# Nanobody mutants against a carboxypeptidase regulatory-like domain-containing protein from Bdellovibrionota

Target sequence: MKFVLFLLLFTLGAHASDSTIEGKVSIPADCSKKAMVWLSLDKENYKERLLLMHTEVPQGGTYRFYVKPGNYQVRASDESGCEFMKRVQVKGPQIENIQLVKK

Starting nanobody, numbered sequentially along the chain: DVQLVESGGGLVQAGGSLRVSCAASGRTFSIYAIGWFRQAPGKEREFVAAILWFFGDTYYADSVKGRFTISRDSAKNTVYLQMNSLKPEDTAVYYCAASTLSVIDKIGRADEYNYWGQGTQVTVSS

Predicted complex (target, then binder):
């Protein structure tokens, strides 16, 4: 009984602290065939944690970041100057599809 | 993979202005941030300013806010540091640095930058 309760608390703690943000990347035909997708905390002070993470994603591909709940920016850019930006609040698993636009 | 070349350093009187440049070449799509750091004789290297490569967000050390402006010319793959209202304590070798790391935790830390230029001397006379 005590051993089972210990295992449940351990597993609940892990699931409660972690989340994801993921989605599909759409790149218009007049942009590049791939984009860099990145996620960061929304910080302006150079002393604060930025936690900038990134991945390269082809047109129609998907991305996923594992992060704690919090306030983030999702951004994407390609070599031709097409881009995307959105501020997101992550409370649990999150879908954020990305549509690059010519800027 | 990434090469960085600084230029534009020199001697200037206090209160004057100077623009230093950082030309990036090679795998520039891999760059997520460009930073300027400076080192005066006998001192540790210190953060000056940074810009996020693709989106242009800027960050400044408190000692230079309002006097220095970092910018990027995407057509030339060049980052500029416009330094106004210069003081003798701004005298240092100025280094351009790039980060291509998979995670950048803090933008103002030198160990977040994995490519470095040769440095350019800025001397501010009183």
């Amino acid at each position: 009984m005590k051993f089972v309760l210990f295992l449940l608390l351990f597993t609940l703690g892990a699931h409660a602290s972690d989340s994801t943000i993921e989605g599909k990347v759409s790149i218009p035909a007049d942009c590049s065939k791939k984009a860099m997708v990145w996620l960061s905390l929304d910080k302006e002070n150079y002393k604060e944690r930025l936690l900038l993470m990134h991945t390269e994603v082809p047109q129609g591909g998907t991305y996923r970041f594992y992060v704690k709940p919090g306030n983030y920016q999702v951004r994407a850019s390609d070599e031709s100057g097409c881009e995307f930006m959105k501020r997101v609040q992550v409370k649990g698993p999150q879908i954020e599809n990305i549509q690059l636009v010519k800027k | 993979d990434v090469q960085l070349v600084e230029s534009g350093g020199g001697l200037v009187q206090a209160g004057g202005s100077l623009r230093v440049s950082c030309a990036a070449s090679g795998r520039t799509f891999s760059i997520y941030a460009i930073g300027w750091f400076r080192q005066a004789p006998g001192k540790e290297r210190e953060f000056v300013a940074a810009i996020l490569w693709f989106f242009g967000d800027t960050y400044y050390a408190d000692s230079v806010k309002g006097r220095f402006t970092i910018s990027r010319d995407s057509a030339k793959n060049t980052v500029y540091l416009q330094m106004n209202s210069l003081k003798p304590e701004d005298t240092a070798v100025y280094y351009c640095a790039a980060s291509t790391l998979s995670v950048i935790d803090k933008i103002g830390r030198a160990d977040e930058y994995n490519y470095w230029g040769q440095g350019t001397q800025v001397t501010v006379s009183s």

All structures and binding outcomes here are computed, not measured.

## Tyr32Leu + Ser102Ile + Ile104Met

With Tyr32Leu + Ser102Ile + Ile104Met, predicted binding goes down from the starting design. In CDR1, Leu32 keeps the tyrosine's contact with target His54 but misses Met36. In CDR3, Ile102 loses the hydrogen bond to the backbone of target His54, and Met104 rests against target Arg49 instead of pairing with the backbone of Leu51 and Leu52. The binder shifts, and new CDR1 contacts apparently do not make up for the lost pairing.

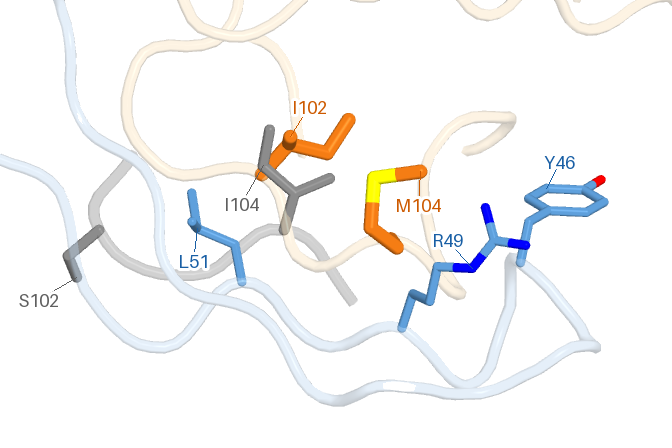
Ile104Met and Ser102Ile near target Tyr46, Arg49 and Leu51, with the old binder overlaid on the new pose, old side chains gray, new ones orange and target residues blue. Each close-up shows one of several predicted models, with close polar atoms joined by dashes; only those that persist from model to model count as bonds in the text.

## Phe29Val + Phe54His + Tyr59Phe

For the binder carrying Phe29Val + Phe54His + Tyr59Phe, predicted association is disfavored relative to the running best, still the starting design. No reliable pose emerges. Of the replaced residues, only Tyr59 in CDR2 has steady contacts, with target Glu44 and Tyr46, and the cause cannot be assigned to one mutation.

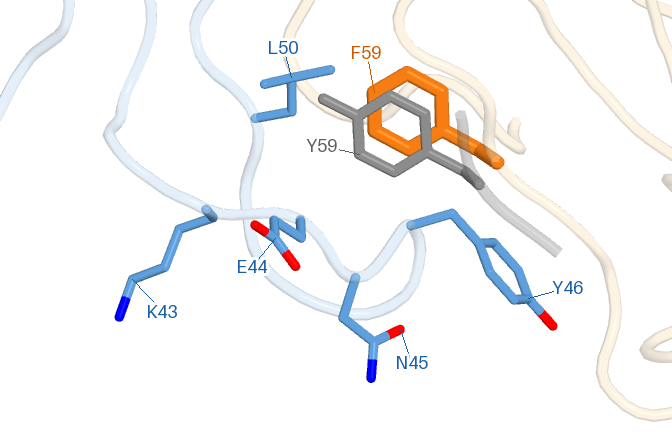
Tyr59Phe near target Glu44, Tyr46 and Leu50.

## Leu52Phe + Phe55Leu + Gly108Phe

The binder with Leu52Phe + Phe55Leu + Gly108Phe is expected to bind far less avidly than the running best, and its placement is uncertain. The original Phe55 in CDR2 lies against target Trp38, Arg75, Ala76 and Ser77, a patch leucine may cover poorly. Binder positions 52 and 108 have little or no target contact, but the added rings could crowd their loops.

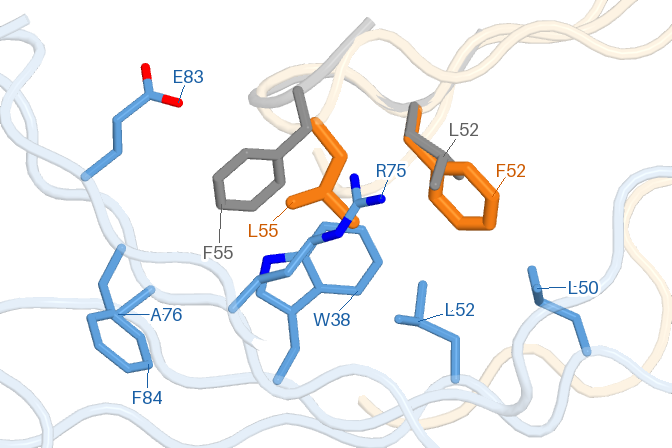
Phe55Leu and Leu52Phe overlaid on the earlier pose, near target Trp38, Leu52 and Arg75.

## Tyr32Ala + Phe55Ile + Leu101Ile

With Tyr32Ala + Phe55Ile + Leu101Ile, predicted binding drops sharply, leaving no dependable pose. The mutations remove the Tyr32 ring from target Met36 and His54, remove the Phe55 ring from the Trp38 patch, and alter a CDR3 residue that hydrogen-bonds to His54 through backbone. Any of them could contribute.

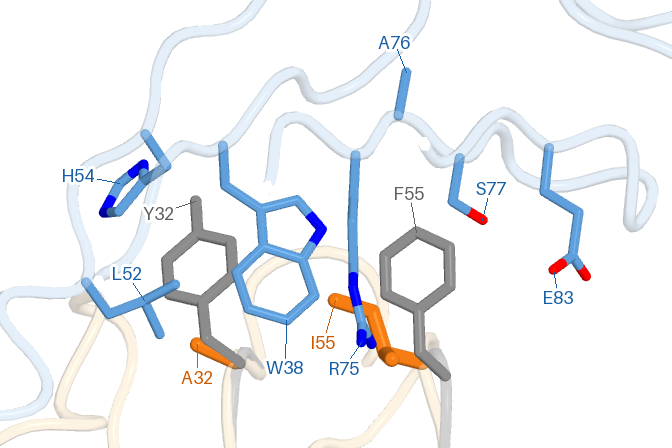
Phe55Ile and Tyr32Ala overlaid on the earlier pose, near target Trp38, His54 and Arg75.

## Ser30Tyr + Tyr32Ala + Asp105Asn

For the binder carrying Ser30Tyr + Tyr32Ala + Asp105Asn, predicted association is favored, making it the running best. Ser30 has no steady contact, whereas Tyr30 packs against target Met36 and Glu56 and hydrogen-bonds to Lys34 and Glu56. Ala32 sits by target Trp38 and His54, and binder Phe29 now reaches target Lys34 and Ala35. Moving the ring from position 32 to 30 may let CDR1 settle closer.

In CDR3, Asn105 trades the salt bridge with target Arg49 for a hydrogen bond and keeps its backbone pairing with Leu50. Pairing with target Leu51 is lost, while binder Ser102 gains it with His54.

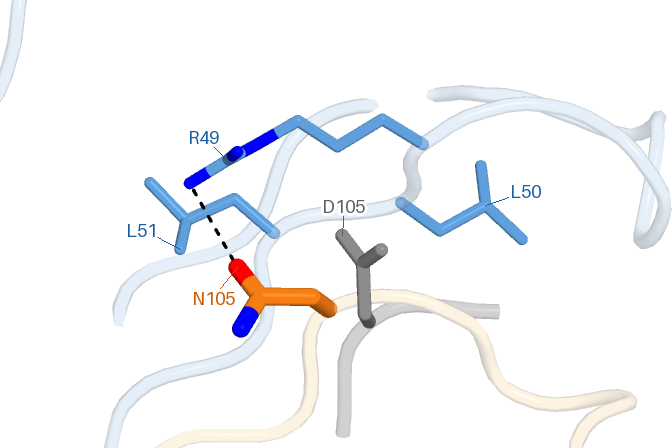
Asp105Asn near target Arg49, Leu50 and Leu51.

## Ile31Thr + Phe54Tyr + Lys106Phe

The binder with Ile31Thr + Phe54Tyr + Lys106Phe is expected to bind more avidly and becomes the running best. Tyr54 in CDR2 keeps the phenylalanine's packing against target Trp38 and Ser77 and adds a hydrogen bond to Glu79. Phe106 extends the lysine's contact with target Glu48 and Arg49 to Lys47, and removing a positive charge beside two basic residues may help. Thr31, like isoleucine, only grazes target Trp38. Binder Ile104 regains its pairing with target Leu51, though Tyr30 loses its bond to Lys34.

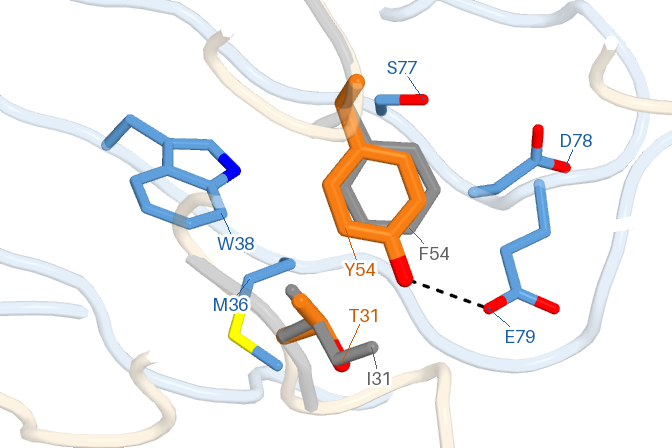
Phe54Tyr and Ile31Thr near target Trp38, Ser77 and Glu79.

## Tyr59Phe + Thr100Ile + Val103Ala

With Tyr59Phe + Thr100Ile + Val103Ala, predicted binding goes down. Phe59 retains the contacts with target Glu44 and Tyr46 and adds Leu50, while position 100 only brushes target His54 either way. The clearest loss is in CDR3, where Ala103 is too short to pack against target Met53 as valine does. That is a plausible cause, although the missing Tyr59 hydroxyl could matter too.

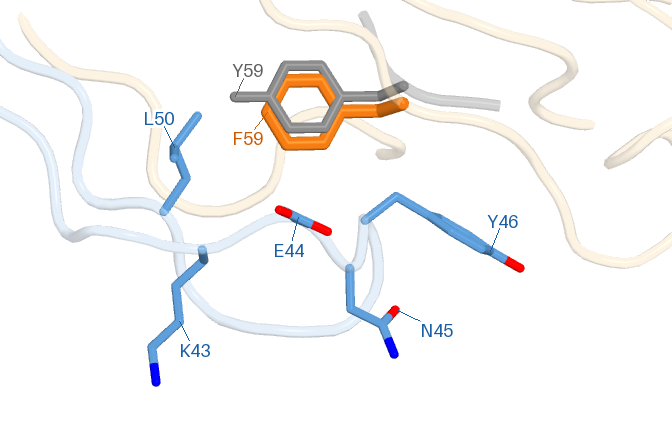
Tyr59Phe beside target Glu44, Tyr46 and Leu50.

## Phe29Tyr + Phe55Thr + Leu101Ile

For the binder carrying Phe29Tyr + Phe55Thr + Leu101Ile, predicted association is strongly disfavored, with no well-defined pose. In the running best, Phe29 nestles among target Lys34, Ala35, Met36, Glu56 and Glu79, where an added hydroxyl may not fit. Small, polar Thr55 also seems a poor substitute for a ring against target Trp38.

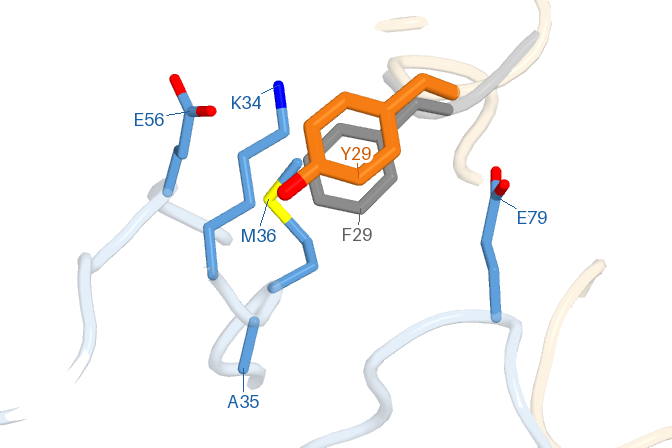
Phe29Tyr overlaid on the earlier pose, near target Ala35, Met36 and Glu79.

## Asn105Trp + Ile107Met

The binder with Asn105Trp + Ile107Met is expected to bind far less avidly than the running best. Trp105 keeps the backbone pairing with target Leu50 but loses that with Leu51, along with asparagine's hydrogen bond and packing at Arg49. Met107 touches target Leu50 but no longer Tyr46. Binder Ile104 also lets go of target Leu51, and Phe106 of Lys47, suggesting that this whole stretch of CDR3 loosens.

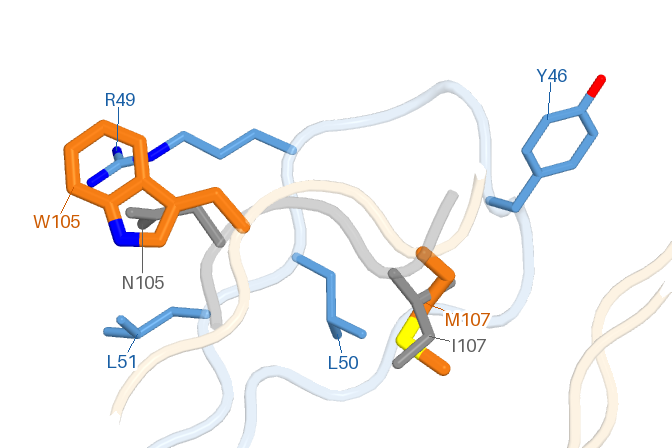
Asn105Trp and Ile107Met near target Tyr46, Arg49, Leu50 and Leu51.

## Tyr30Ile + Phe55Met + Leu101Ile

With Tyr30Ile + Phe55Met + Leu101Ile, predicted binding falls. Ile30 cannot make tyrosine's hydrogen bond to target Glu56 and only skims Met36 and His54. Met55 reaches target Trp38 and Arg75, with a backbone hydrogen bond to the latter, but misses Ala76 and Ser77. Ile101 preserves the bond to target His54, so the two lost rings are the likelier explanation.

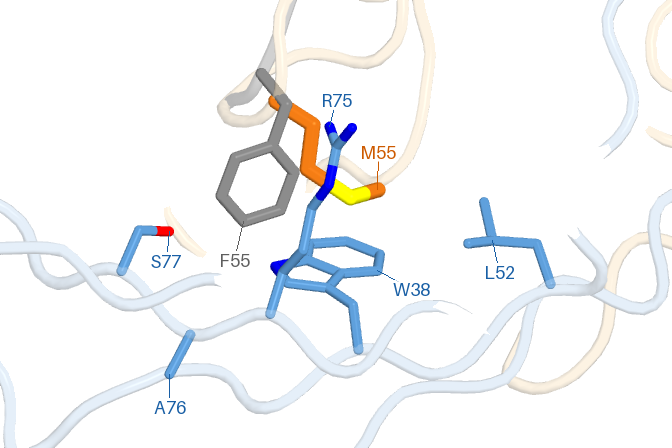
Phe55Met near target Trp38, Arg75, Ala76 and Ser77.

## Tyr54Thr + Ile104Val

For the binder carrying Tyr54Thr + Ile104Val, predicted association is favored, and it takes over as the running best. Thr54 gives up the hydrogen bond to target Glu79 and makes only glancing contact with Trp38 and Ser77. Val104 keeps the backbone pairing with target Leu51 and Leu52 but loses the side-chain packing against Leu52. Binder Phe29 exchanges target Lys34 for Asp78. These contacts do not explain the gain, though smaller side chains may let the loops seat more easily.

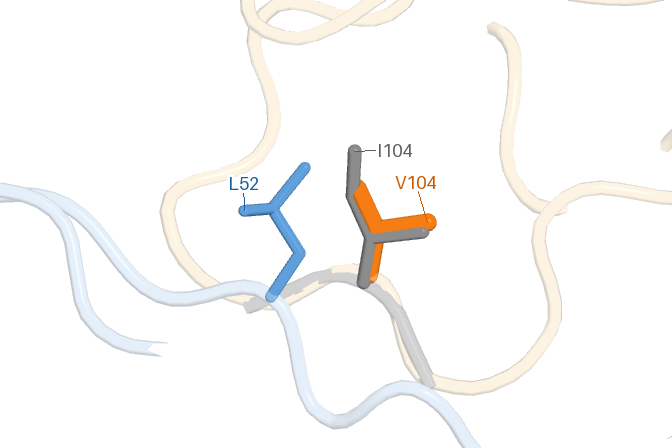
Ile104Val beside target Leu52.

## Phe29Ile + Thr54Tyr + Asp57Asn

The binder with Phe29Ile + Thr54Tyr + Asp57Asn is expected to bind far less avidly than the running best and cannot be placed reliably. Ile29 removes the ring lying against target Ala35, Met36, Asp78 and Glu79, and neutral Asn57 in CDR2 cannot form aspartate's salt bridge with target Arg75. Tyr54 is compatible with a stable pose in an earlier running best, so the other mutations are stronger suspects.

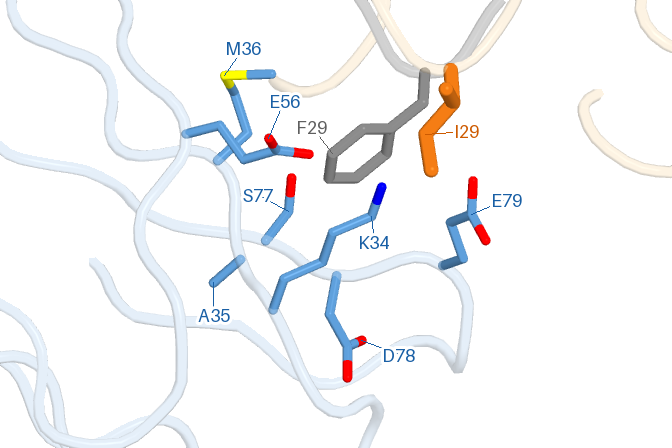
Phe29Ile overlaid on the earlier pose, near target Ala35, Met36, Asp78 and Glu79.

## Ala32Val + Phe55Val + Ile107Asn

With Ala32Val + Phe55Val + Ile107Asn, predicted binding falls steeply, and the pose is unresolved. Val32 adds bulk beside target Trp38, Val55 takes away the ring on that same patch, and Asn107 puts a polar group where isoleucine meets target Tyr46 and Leu50. Every Phe55 replacement fares badly, but always alongside other mutations.

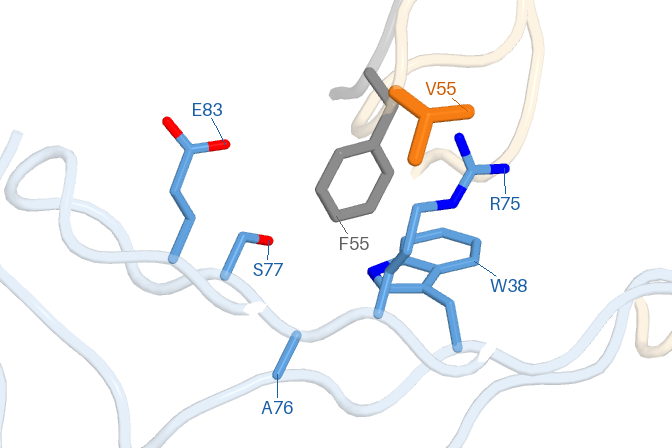
Phe55Val overlaid on the earlier pose, near target Trp38, Arg75, Ala76 and Ser77.

## Ala32Thr + Tyr59Leu + Phe106Tyr

For the binder carrying Ala32Thr + Tyr59Leu + Phe106Tyr, predicted association is strongly disfavored relative to the running best. Thr32 stays against target Trp38, adding contact with Leu52 and a hydrogen bond to His54. However, Leu59 keeps target Tyr46 but loses Glu44, and Tyr106 keeps Glu48 and Arg49 but loses Lys47. A weaker hold on this target loop may contribute, although the contact changes look modest for so large a drop.

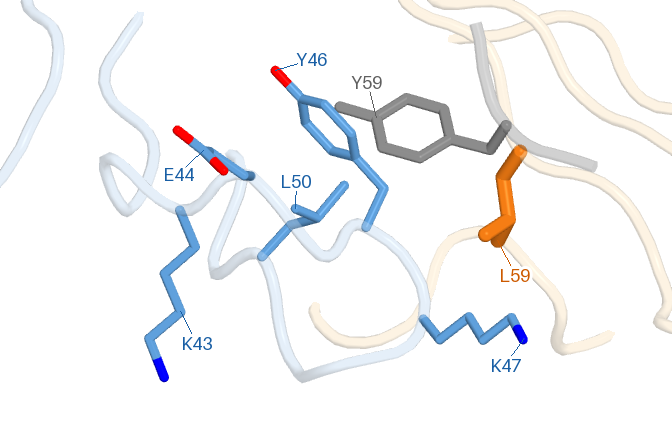
Tyr59Leu near target Glu44, Tyr46 and Lys47.

## Tyr30Ser + Ser102Lys + Phe106Leu

The binder with Tyr30Ser + Ser102Lys + Phe106Leu is expected to bind less avidly than the running best. Ser30 loses tyrosine's contacts with target Met36 and Glu56, and Leu106 holds target Glu48 without reaching Lys47 or Arg49. Lys102 maintains the backbone pairing with target His54, while binder Asn105 loses its pairing with Leu51. Small gains elsewhere apparently do not offset the missing rings.

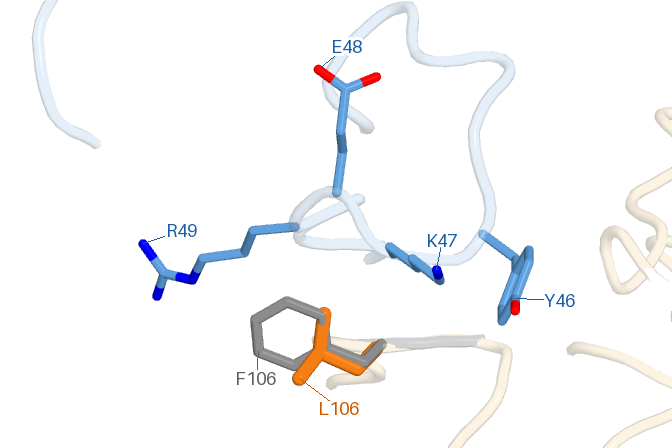
Phe106Leu near target Lys47, Glu48 and Arg49.

## Thr28Ile + Thr54Tyr

With Thr28Ile + Thr54Tyr, predicted binding goes down. Position 28 in CDR1 has no steady target contact as either residue. Tyr54 packs against target Trp38 and Ser77 again, without recovering its hydrogen bond to Glu79, and binder Phe29 regains target Lys34. The extra contacts do not explain the decline, but the result fits a preference for threonine over tyrosine at 54, unless Ile28 acts indirectly.

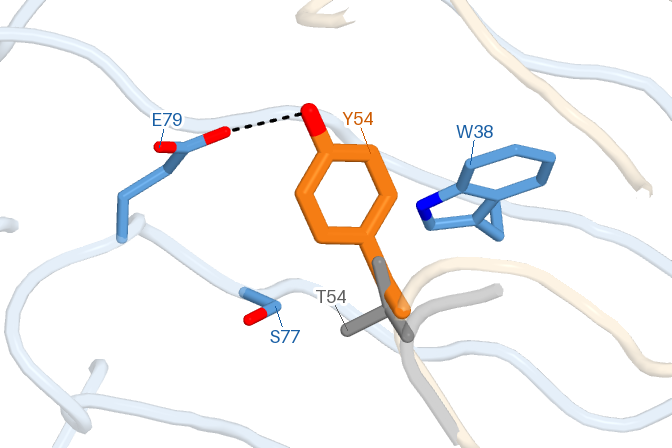
Thr54Tyr near target Trp38, Ser77 and Glu79.

## The resulting design and the target's preferences

The best design overall is the Tyr54Thr + Ile104Val mutant. Relative to the start, it carries Ser30Tyr + Ile31Thr + Tyr32Ala + Phe54Thr + Ile104Val + Asp105Asn + Lys106Phe. It is predicted to bind far better, with a confidently modelled interface.

Final sequence: DVQLVESGGGLVQAGGSLRVSCAASGRTFYTAAIGWFRQAPGKEREFVAAILWTFGDTYYADSVKGRFTISRDSAKNTVYLQMNSLKPEDTAVYYCAASTLSVVNFIGRADEYNYWGQGTQVTVSS

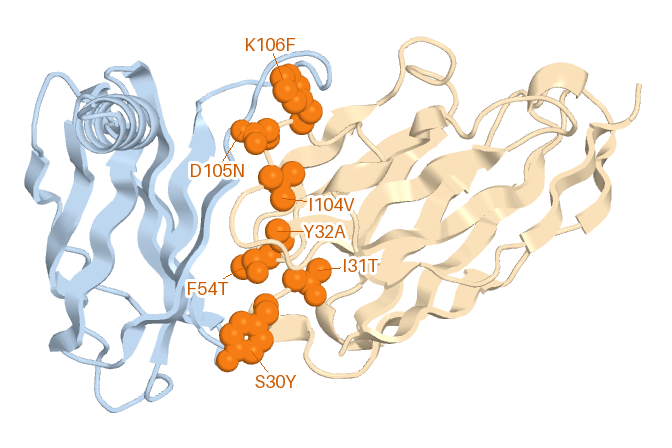
The whole final complex, with the target pale blue, the binder pale orange and side chains that differ from the start as orange spheres.

Because the mutations come in groups, single-position preferences are inferences. The predictions favor a CDR3 whose residues 101, 102, 104 and 105 hydrogen-bond through backbone along target Leu50 to His54. Here they favor compact hydrophobic side chains at 103, against target Met53, and at 104, with polar Asn105 facing Arg49. Phe106 covers target Lys47 to Arg49, and hydrophobic Ile107 meets Tyr46 and Leu50.

In CDR1, the predictions favor Phe29 against target Ala35, Met36, Asp78 and Glu79, a tyrosine at 30 to bond with Glu56, and a small residue at 32 beside Trp38. In CDR2, they favor the Phe55 ring on target Trp38 and Arg75 to Ser77, an acid at 57 for Arg75, Tyr59 against Glu44 and Tyr46, and probably a small residue at 54. From the framework, Phe47 packs against target Tyr46 and Asp62 forms a salt bridge with Lys47.

The predictions argue against replacing the rings at binder positions 29, 30, 55, 59 and 106, shortening Val103, placing a bulky residue at 105, or disturbing the CDR3 backbone pairing for the sake of extra side-chain contact.